# Side-chain replacements in a minibinder against dTDP-4-dehydrorhamnose 3,5-epimerase

The target is bacterial dTDP-4-dehydrorhamnose 3,5-epimerase.

Target sequence: MRFHATPLPDLIRVESDAPADARGSFRRIWCAESFAAAGVGFVPVQASLSSNLARHTLRGLHWQDAPYGEQKLVRCVAGAVWDVAVDMRRHSATYLQWHAAELSAENGVALFLPQGFAHGFLTLTDGAVVDYMIDAPYEPHAARGARWNDPAFGIDWPAAPAVLSQRDRDWPDHG

Starting binder sequence: QKNSGEPGLTPAALKERVARIISRLKRAGEEERAWLEEQLRRRLEHARKNYDPEEAREVIDFAARLL

Co-folded model of the target and the binder:
Amino acid sequence: MRFHATPLPDLIRVESDAPADARGSFRRIWCAESFAAAGVGFVPVQASLSSNLARHTLRGLHWQDAPYGEQKLVRCVAGAVWDVAVDMRRHSATYLQWHAAELSAENGVALFLPQGFAHGFLTLTDGAVVDYMIDAPYEPHAARGARWNDPAFGIDWPAAPAVLSQRDRDWPDHG
Amino acid sequence: QKNSGEPGLTPAALKERVARIISRLKRAGEEERAWLEEQLRRRLEHARKNYDPEEAREVIDFAARLL
């Protein structure tokens, strides 16, 4: 696995090879030894799949507040998504700034989100499936959201969302 | 001076965000144009609500010059 810094401190782009032959390919999506060798403290306790029917489905922005903060390894395992993280750490030099990456089954790129980052995505294909590995359990009282198009973030979404939940439409603007 | 002192929320940073939307607007088809116009309107209203009047005017005047 290869680990690359992003413009947002502690937000990491992770790349994994997919060696292939006549049967298809094999990609390692998680490796405790690789993360430890890179100095990234991450011990996943849950793994989940998000199945998205239509292109331009939006989910987010979501995170879990301290002391129930979570770290995430986010990957697309079918189709492609435009994945975004927003730095919600009040004392960060990059507070309210965002970084996005295309995640796809083909490119095998993942984002590692430290605690205090809001997460969302817009699907770029029909049938996109997002894999989450998360190091904290869901705590509904600590679950937070922010509006996907909040002008405080100024996220440059590549297209207008066609499908999103009522909850994700209705988050208040941050400021 | 609410948000103007925060990293990434300076008037210069807000102008960069506005410039990116306007650049997309100039290349947009009819459906995308309506959506981008709404995003621009929201960013300008954010400036009016959260920045001091001189800073907000600077951003709004900058947007007007690009359109």

All structures and binding effects described here are predicted by computation rather than measured in a laboratory.

1. Combining E6D, R17K and Q39K yields a binder predicted to grip the target less firmly than the starting design, which remains the reference for comparison. In the reference, binder R17 on helix 1 hydrogen-bonds to the backbone of target A152 and rests against target F153. Binder Q39 on helix 2 hydrogen-bonds to target N149, while binder loop residue E6 grazes target Y95. The variant cannot be placed reliably on the target, so its contacts are unknown.

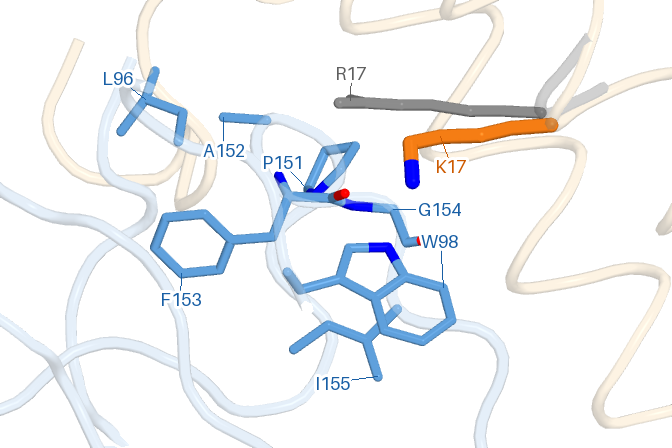
R17K, overlaid on the reference pose near target P151, A152 and F153, with the old side chain gray, the new one orange and target residues blue. Throughout, dashed lines are the polar contacts of just the one model drawn; only those that persist from model to model count as bonds in the text.

2. The E31G/R43Q mutant should bind more avidly than the reference, and takes its place. On helix 2, binder R43 hydrogen-bonds to the target backbone at G154 and I155 and forms a salt bridge with target D156. Q43 bonds instead to the backbone of target P151, and binder R24 picks up a salt bridge to target D156. Binder position 31 has no stable contact before or after, so Q43 is the likelier contributor, though this design does not isolate it.

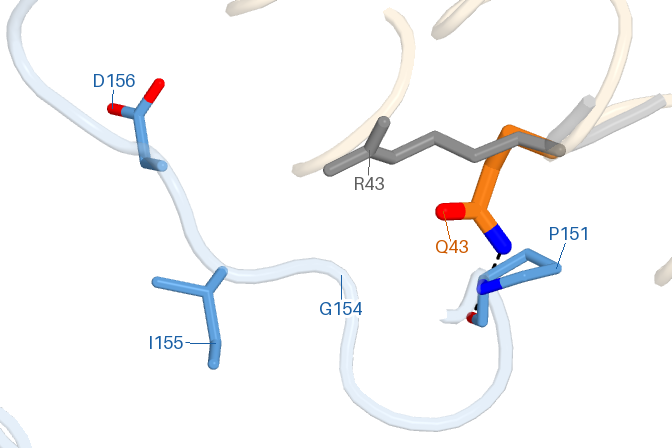
R43Q beside target P151, G154, I155 and D156.

3. With R17H and Q43R, modelled binding drops sharply, and the reference stands. Binder R17 and Q43 both hydrogen-bond to the backbone of target P151 in the reference, and R17 also bonds to that of target F153. The variant has no dependable pose. Histidine may be too short to do the work of arginine, but its effect is mixed with that of Q43R.

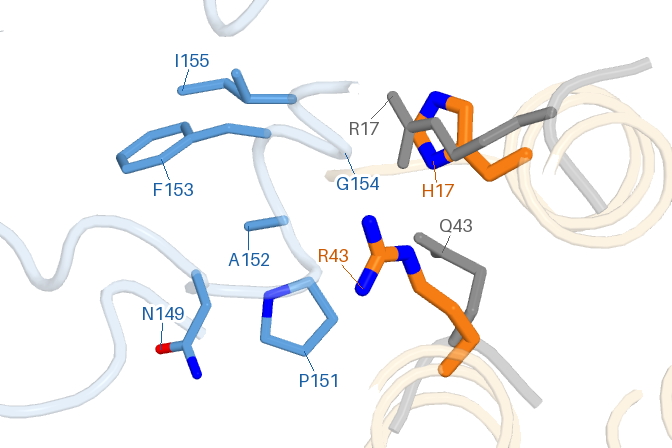
R17H and Q43R with target N149 and P151 through I155.

4. For predicted binding, P7L is of little consequence, and proline is kept. Either side chain at this binder loop position only brushes target Y95, so leucine appears to find little additional surface to cover.

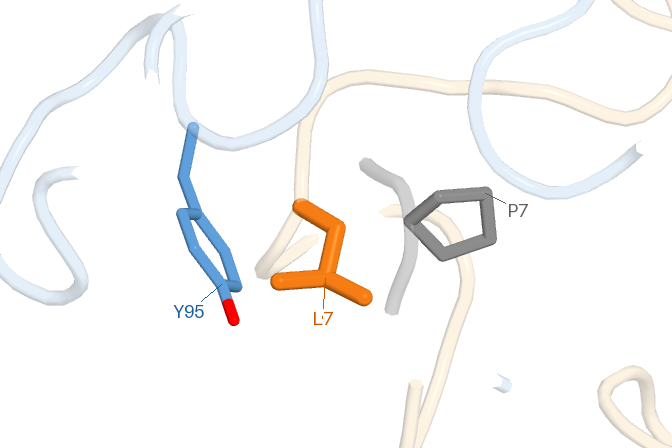
P7L near target Y95, with the old binder overlaid on the new pose.

5. Q43I yields a binder expected to grip the target far less firmly, so Q43 stays. The hydrogen bond to the backbone of target P151 disappears, and isoleucine scarcely reaches that residue. The binder loop gains contacts with target A93, L96 and A152, but these do not compensate. The likely inference is that this position needs a hydrogen-bond donor, which a hydrocarbon side chain lacks.

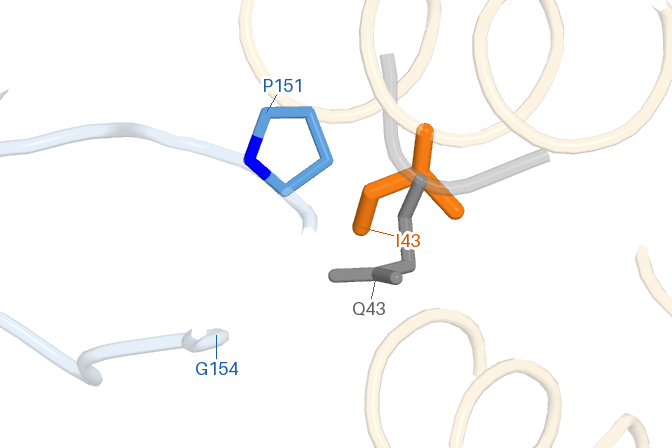
Q43I beside target P151 and G154.

6. The Q43L/N50D mutant should bind far less avidly than the reference and is set aside. Leucine removes the amide that bonds to target P151, while aspartate adds a charge where binder N50 lightly touches target G175. No reliable pose emerges. The result agrees with that of Q43I, although N50D may share responsibility.

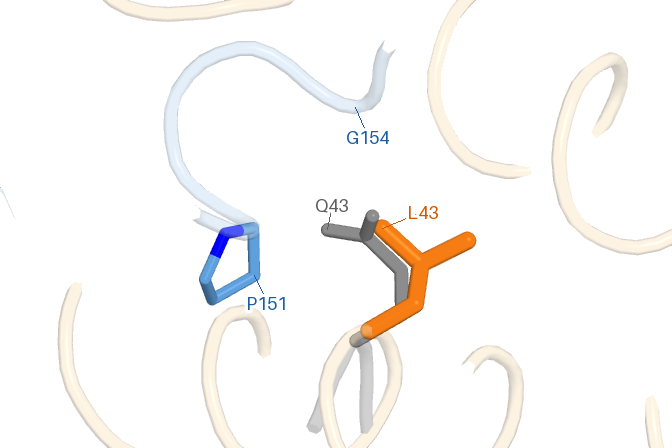
Q43L beside target P151 and G154.

7. With R17Y, E32S and N50Q, computed binding falls steeply, leaving the reference unchanged. Binder E32 only skims target P158 through A160, and binder N50 is similarly peripheral, whereas binder R17 bonds to the target backbone at P151 and F153. A rigid tyrosine ring probably cannot reproduce those bonds, but the variant's placement is too uncertain to confirm this.

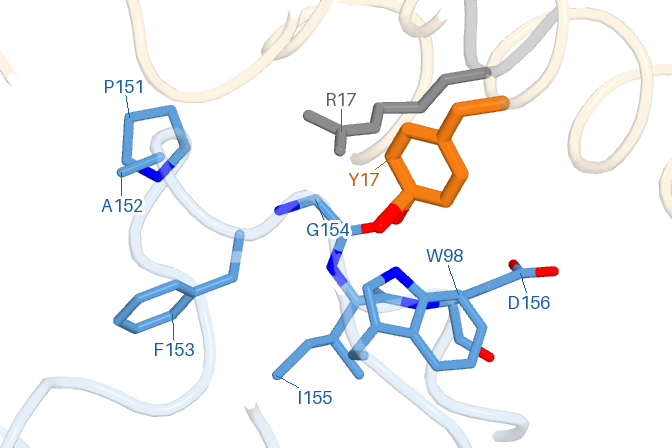
R17Y with target W98 and P151 through D156.

8. For predicted binding, L9N with S23A is beneficial, and this design becomes the reference. Binder loop residue L9 has no lasting contact, but N9 hydrogen-bonds to the backbone of target A152. Binder R17 also shifts a backbone bond from target F153 to A152. Binder position 23 makes no steady contact in either form, although alanine generally favors a helix. The new bond, a steadier helix 1, or both could explain the gain.

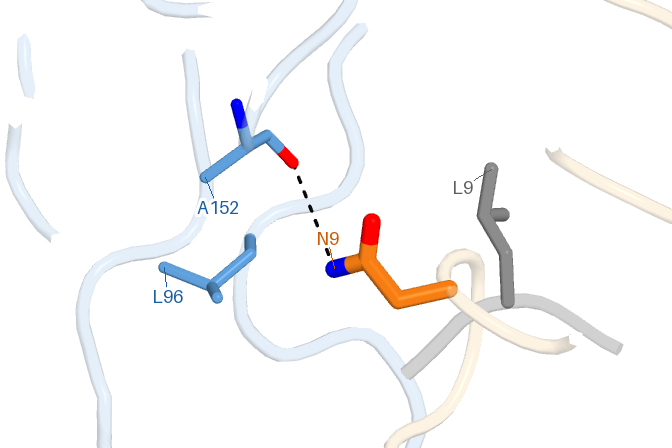
L9N beside target L96 and A152.

9. N9Q with V18L yields a binder predicted to grip about as firmly as the reference, and neither replacement is kept. Glutamine preserves the bond to the backbone of target A152, while binder position 18 on helix 1 remains without a stable target partner. Binder position 9 thus seems to accept an amide of either length.

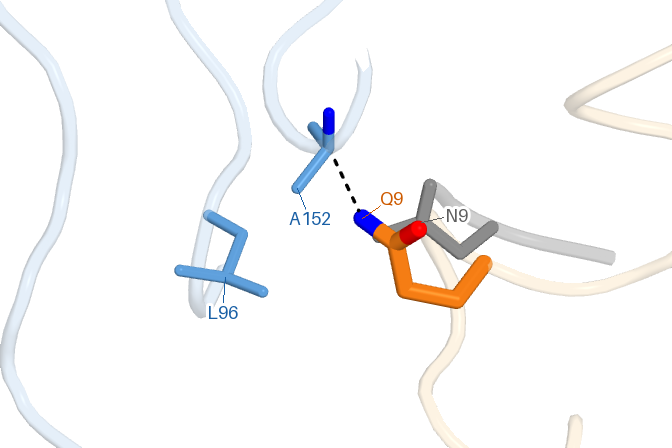
N9Q beside target L96 and A152.

10. The E6Y/R17I mutant should bind much less avidly, so the reference holds. There, binder E6 lies against target Y95, and binder R17 bonds to the target backbone at P151 and A152. The variant gives no trustworthy pose. Isoleucine cannot make arginine's side-chain hydrogen bonds, which is a plausible cause, though the bulk of tyrosine may also matter.

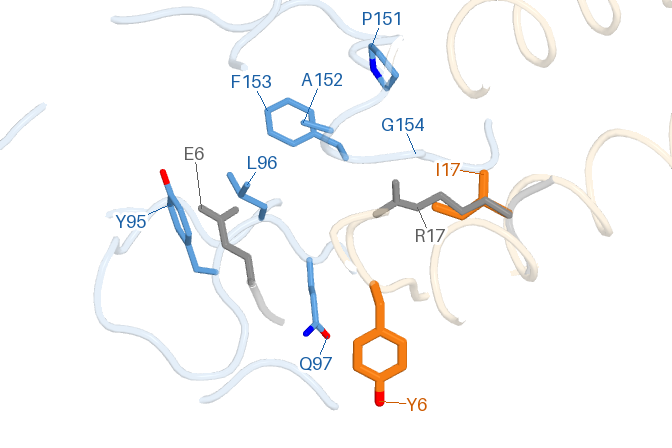
E6Y and R17I, overlaid on the reference pose near target Y95 through Q97 and P151 through G154.

11. With E6G alone, modelled binding drops, and glutamate is retained. Glycine gives up the contact with target Y95 and only grazes target Q97 and F153. Among other shifts, binder R17 loses its bond to target A152. A side chain resting on target Y95 may help seat the binder loop, which glycine would also make more flexible.

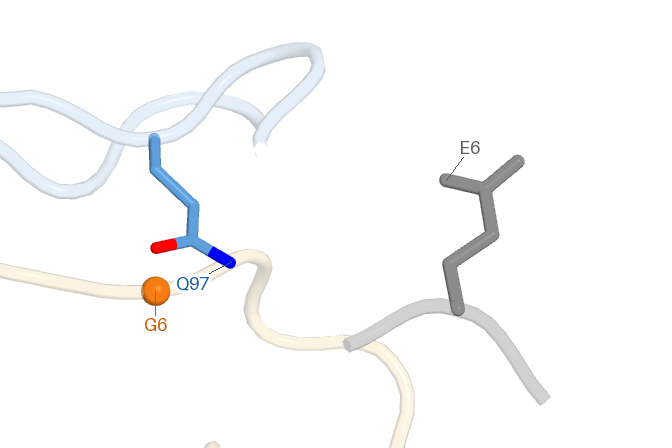
E6G near target Q97, with the old binder overlaid on the new pose.

12. For predicted binding, the combination of R17P, R20P and R42H is very harmful, and it is discarded. In the reference, binder R17 bonds to the target backbone, binder R20 forms a salt bridge with target D156, and binder R42 pairs with target D173 while bonding to the backbone of target N149. The variant has no reliable placement. Losing these arginines could account for the outcome, as could distortion of helix 1 by the prolines.

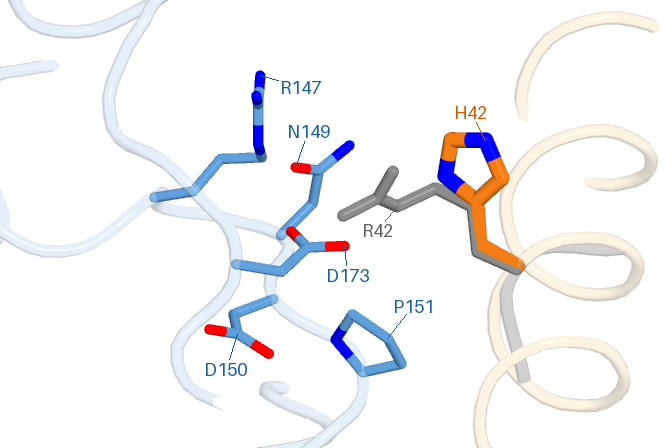
R42H, overlaid on the reference pose near target R147, N149, P151 and D173.

13. H46F yields a binder expected to grip the target more firmly, and it becomes the reference. Both rings sit against target P151 and A152 from helix 2. Phenylalanine may suit these nonpolar side chains better, but the contacts do not explain the gain: none is added, and some are lost elsewhere, including the bond from binder R17 to target A152.

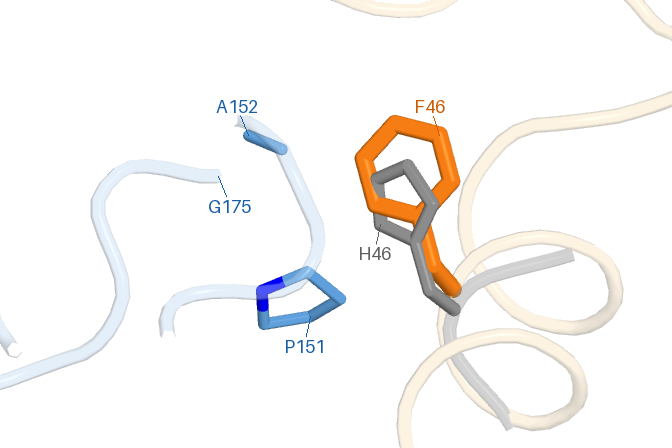
H46F with target P151, A152 and G175.

14. The E6I/I21L/F46H mutant should bind more avidly than the reference, and all three replacements are carried forward. Binder I6 lies against target Y95 as glutamate does, offering the ring a more hydrophobic partner. Binder position 21 on helix 1 has no steady target contact either way. The restored H46 still covers target P151 and A152, and binder R17 regains its bond to target A152. Since H46F alone is favorable, the gain probably comes from E6I, I21L or their interplay with histidine.

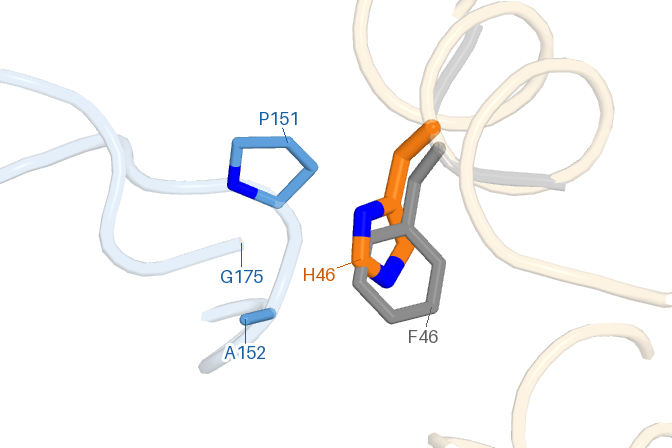
F46H with target P151, A152 and G175.

15. With N9G, R42K and H46W, computed binding drops greatly, and the reference is retained. Glycine loses the bond to the backbone of target A152. Lysine still hydrogen-bonds to target N149, but loses the salt bridge with target D173 while staying near the positive charge of target R147. Tryptophan keeps the ring contacts with target P151 and A152. Binder R17 and Q39 also lose their bonds to target P151 and N149, respectively. Lost polar contacts and uncompensated repulsion are plausible causes, with no single replacement isolated.

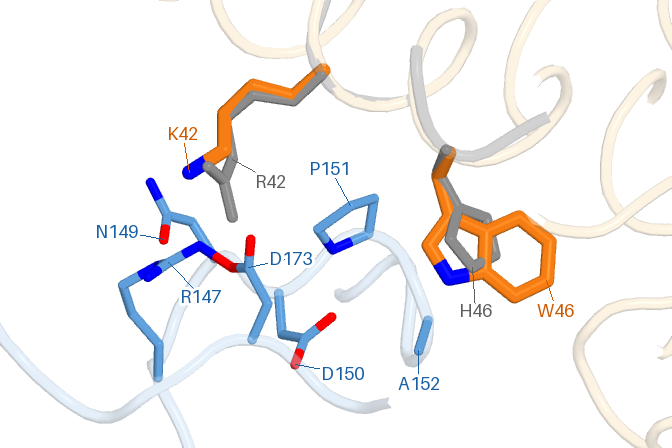
R42K and H46W among target R147, N149, P151, A152 and D173.

16. For predicted binding, R20Y with E32M is strongly detrimental, and neither is adopted. Tyrosine cannot supply the charge with which binder R20 pairs with target D156, whereas binder E32 has only a glancing contact with target P158 to lose. The salt bridge is therefore the likelier explanation, although the variant's pose is unresolved.

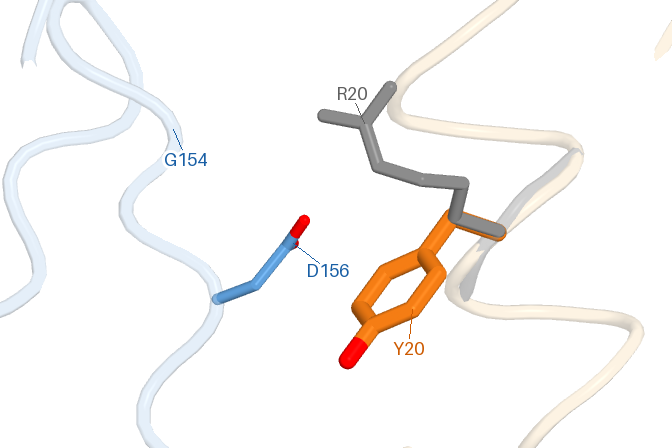
R20Y, overlaid on the reference pose near target G154 and D156.

17. Q43R yields a binder predicted to grip less firmly than the reference, so glutamine stays. Arginine gains a salt bridge with target D156 and contact with target G154, but gives up the bond to the backbone of target P151. Binder R17 meanwhile loses its own contact with target G154. This single replacement suggests that a well-placed amide is worth more here than an added charge pair, perhaps because binder R20 already engages target D156.

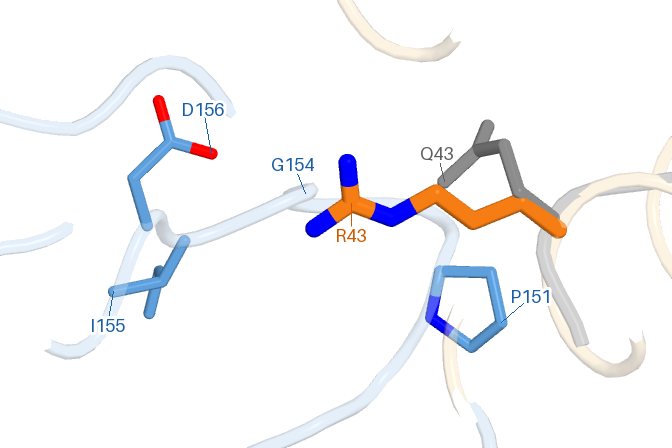
Q43R beside target P151, G154, I155 and D156.

Design 14 is the best overall, with predicted binding far better than that of the start and a confidently modelled interface. It carries E6I, L9N, I21L, S23A, E31G and R43Q.

Final binder sequence: QKNSGIPGNTPAALKERVARLIARLKRAGEGERAWLEEQLRRQLEHARKNYDPEEAREVIDFAARLL

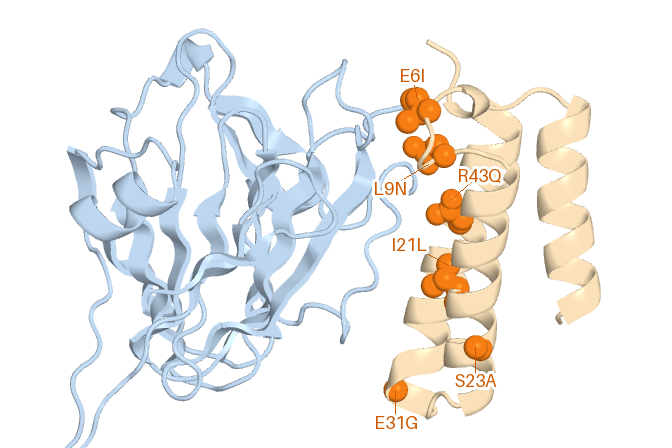
The whole final complex, with the target pale blue, the binder pale orange and side chains that differ from the start as orange spheres.

The predictions favor a binder that hydrogen-bonds to the target's loop backbone around P151 and A152. On the binder, this means arginine at 17, glutamine at 43 and an amide, asparagine or glutamine, at 9. Around these, binder R20 and R42 pair with target D156 and D173, binder Q39 bonds to target N149, and binder R24 bonds to the backbone of target W157.

The favored nonpolar contacts come from a side chain such as isoleucine at binder position 6 against target Y95, and a histidine or phenylalanine ring at binder position 46 over target P151 and A152. Binder W35 lies against target W148, W157, A159 and A160, although neither it nor binder R24 is varied here.

In the binder, the predictions argue against glycine at 6, against branched hydrocarbons at 43 and, less strongly, against arginine at 43. They also favor leaving R17, R20 and R42 in place: every design that replaces one of them is predicted to bind less well, though each of those designs carries other replacements too.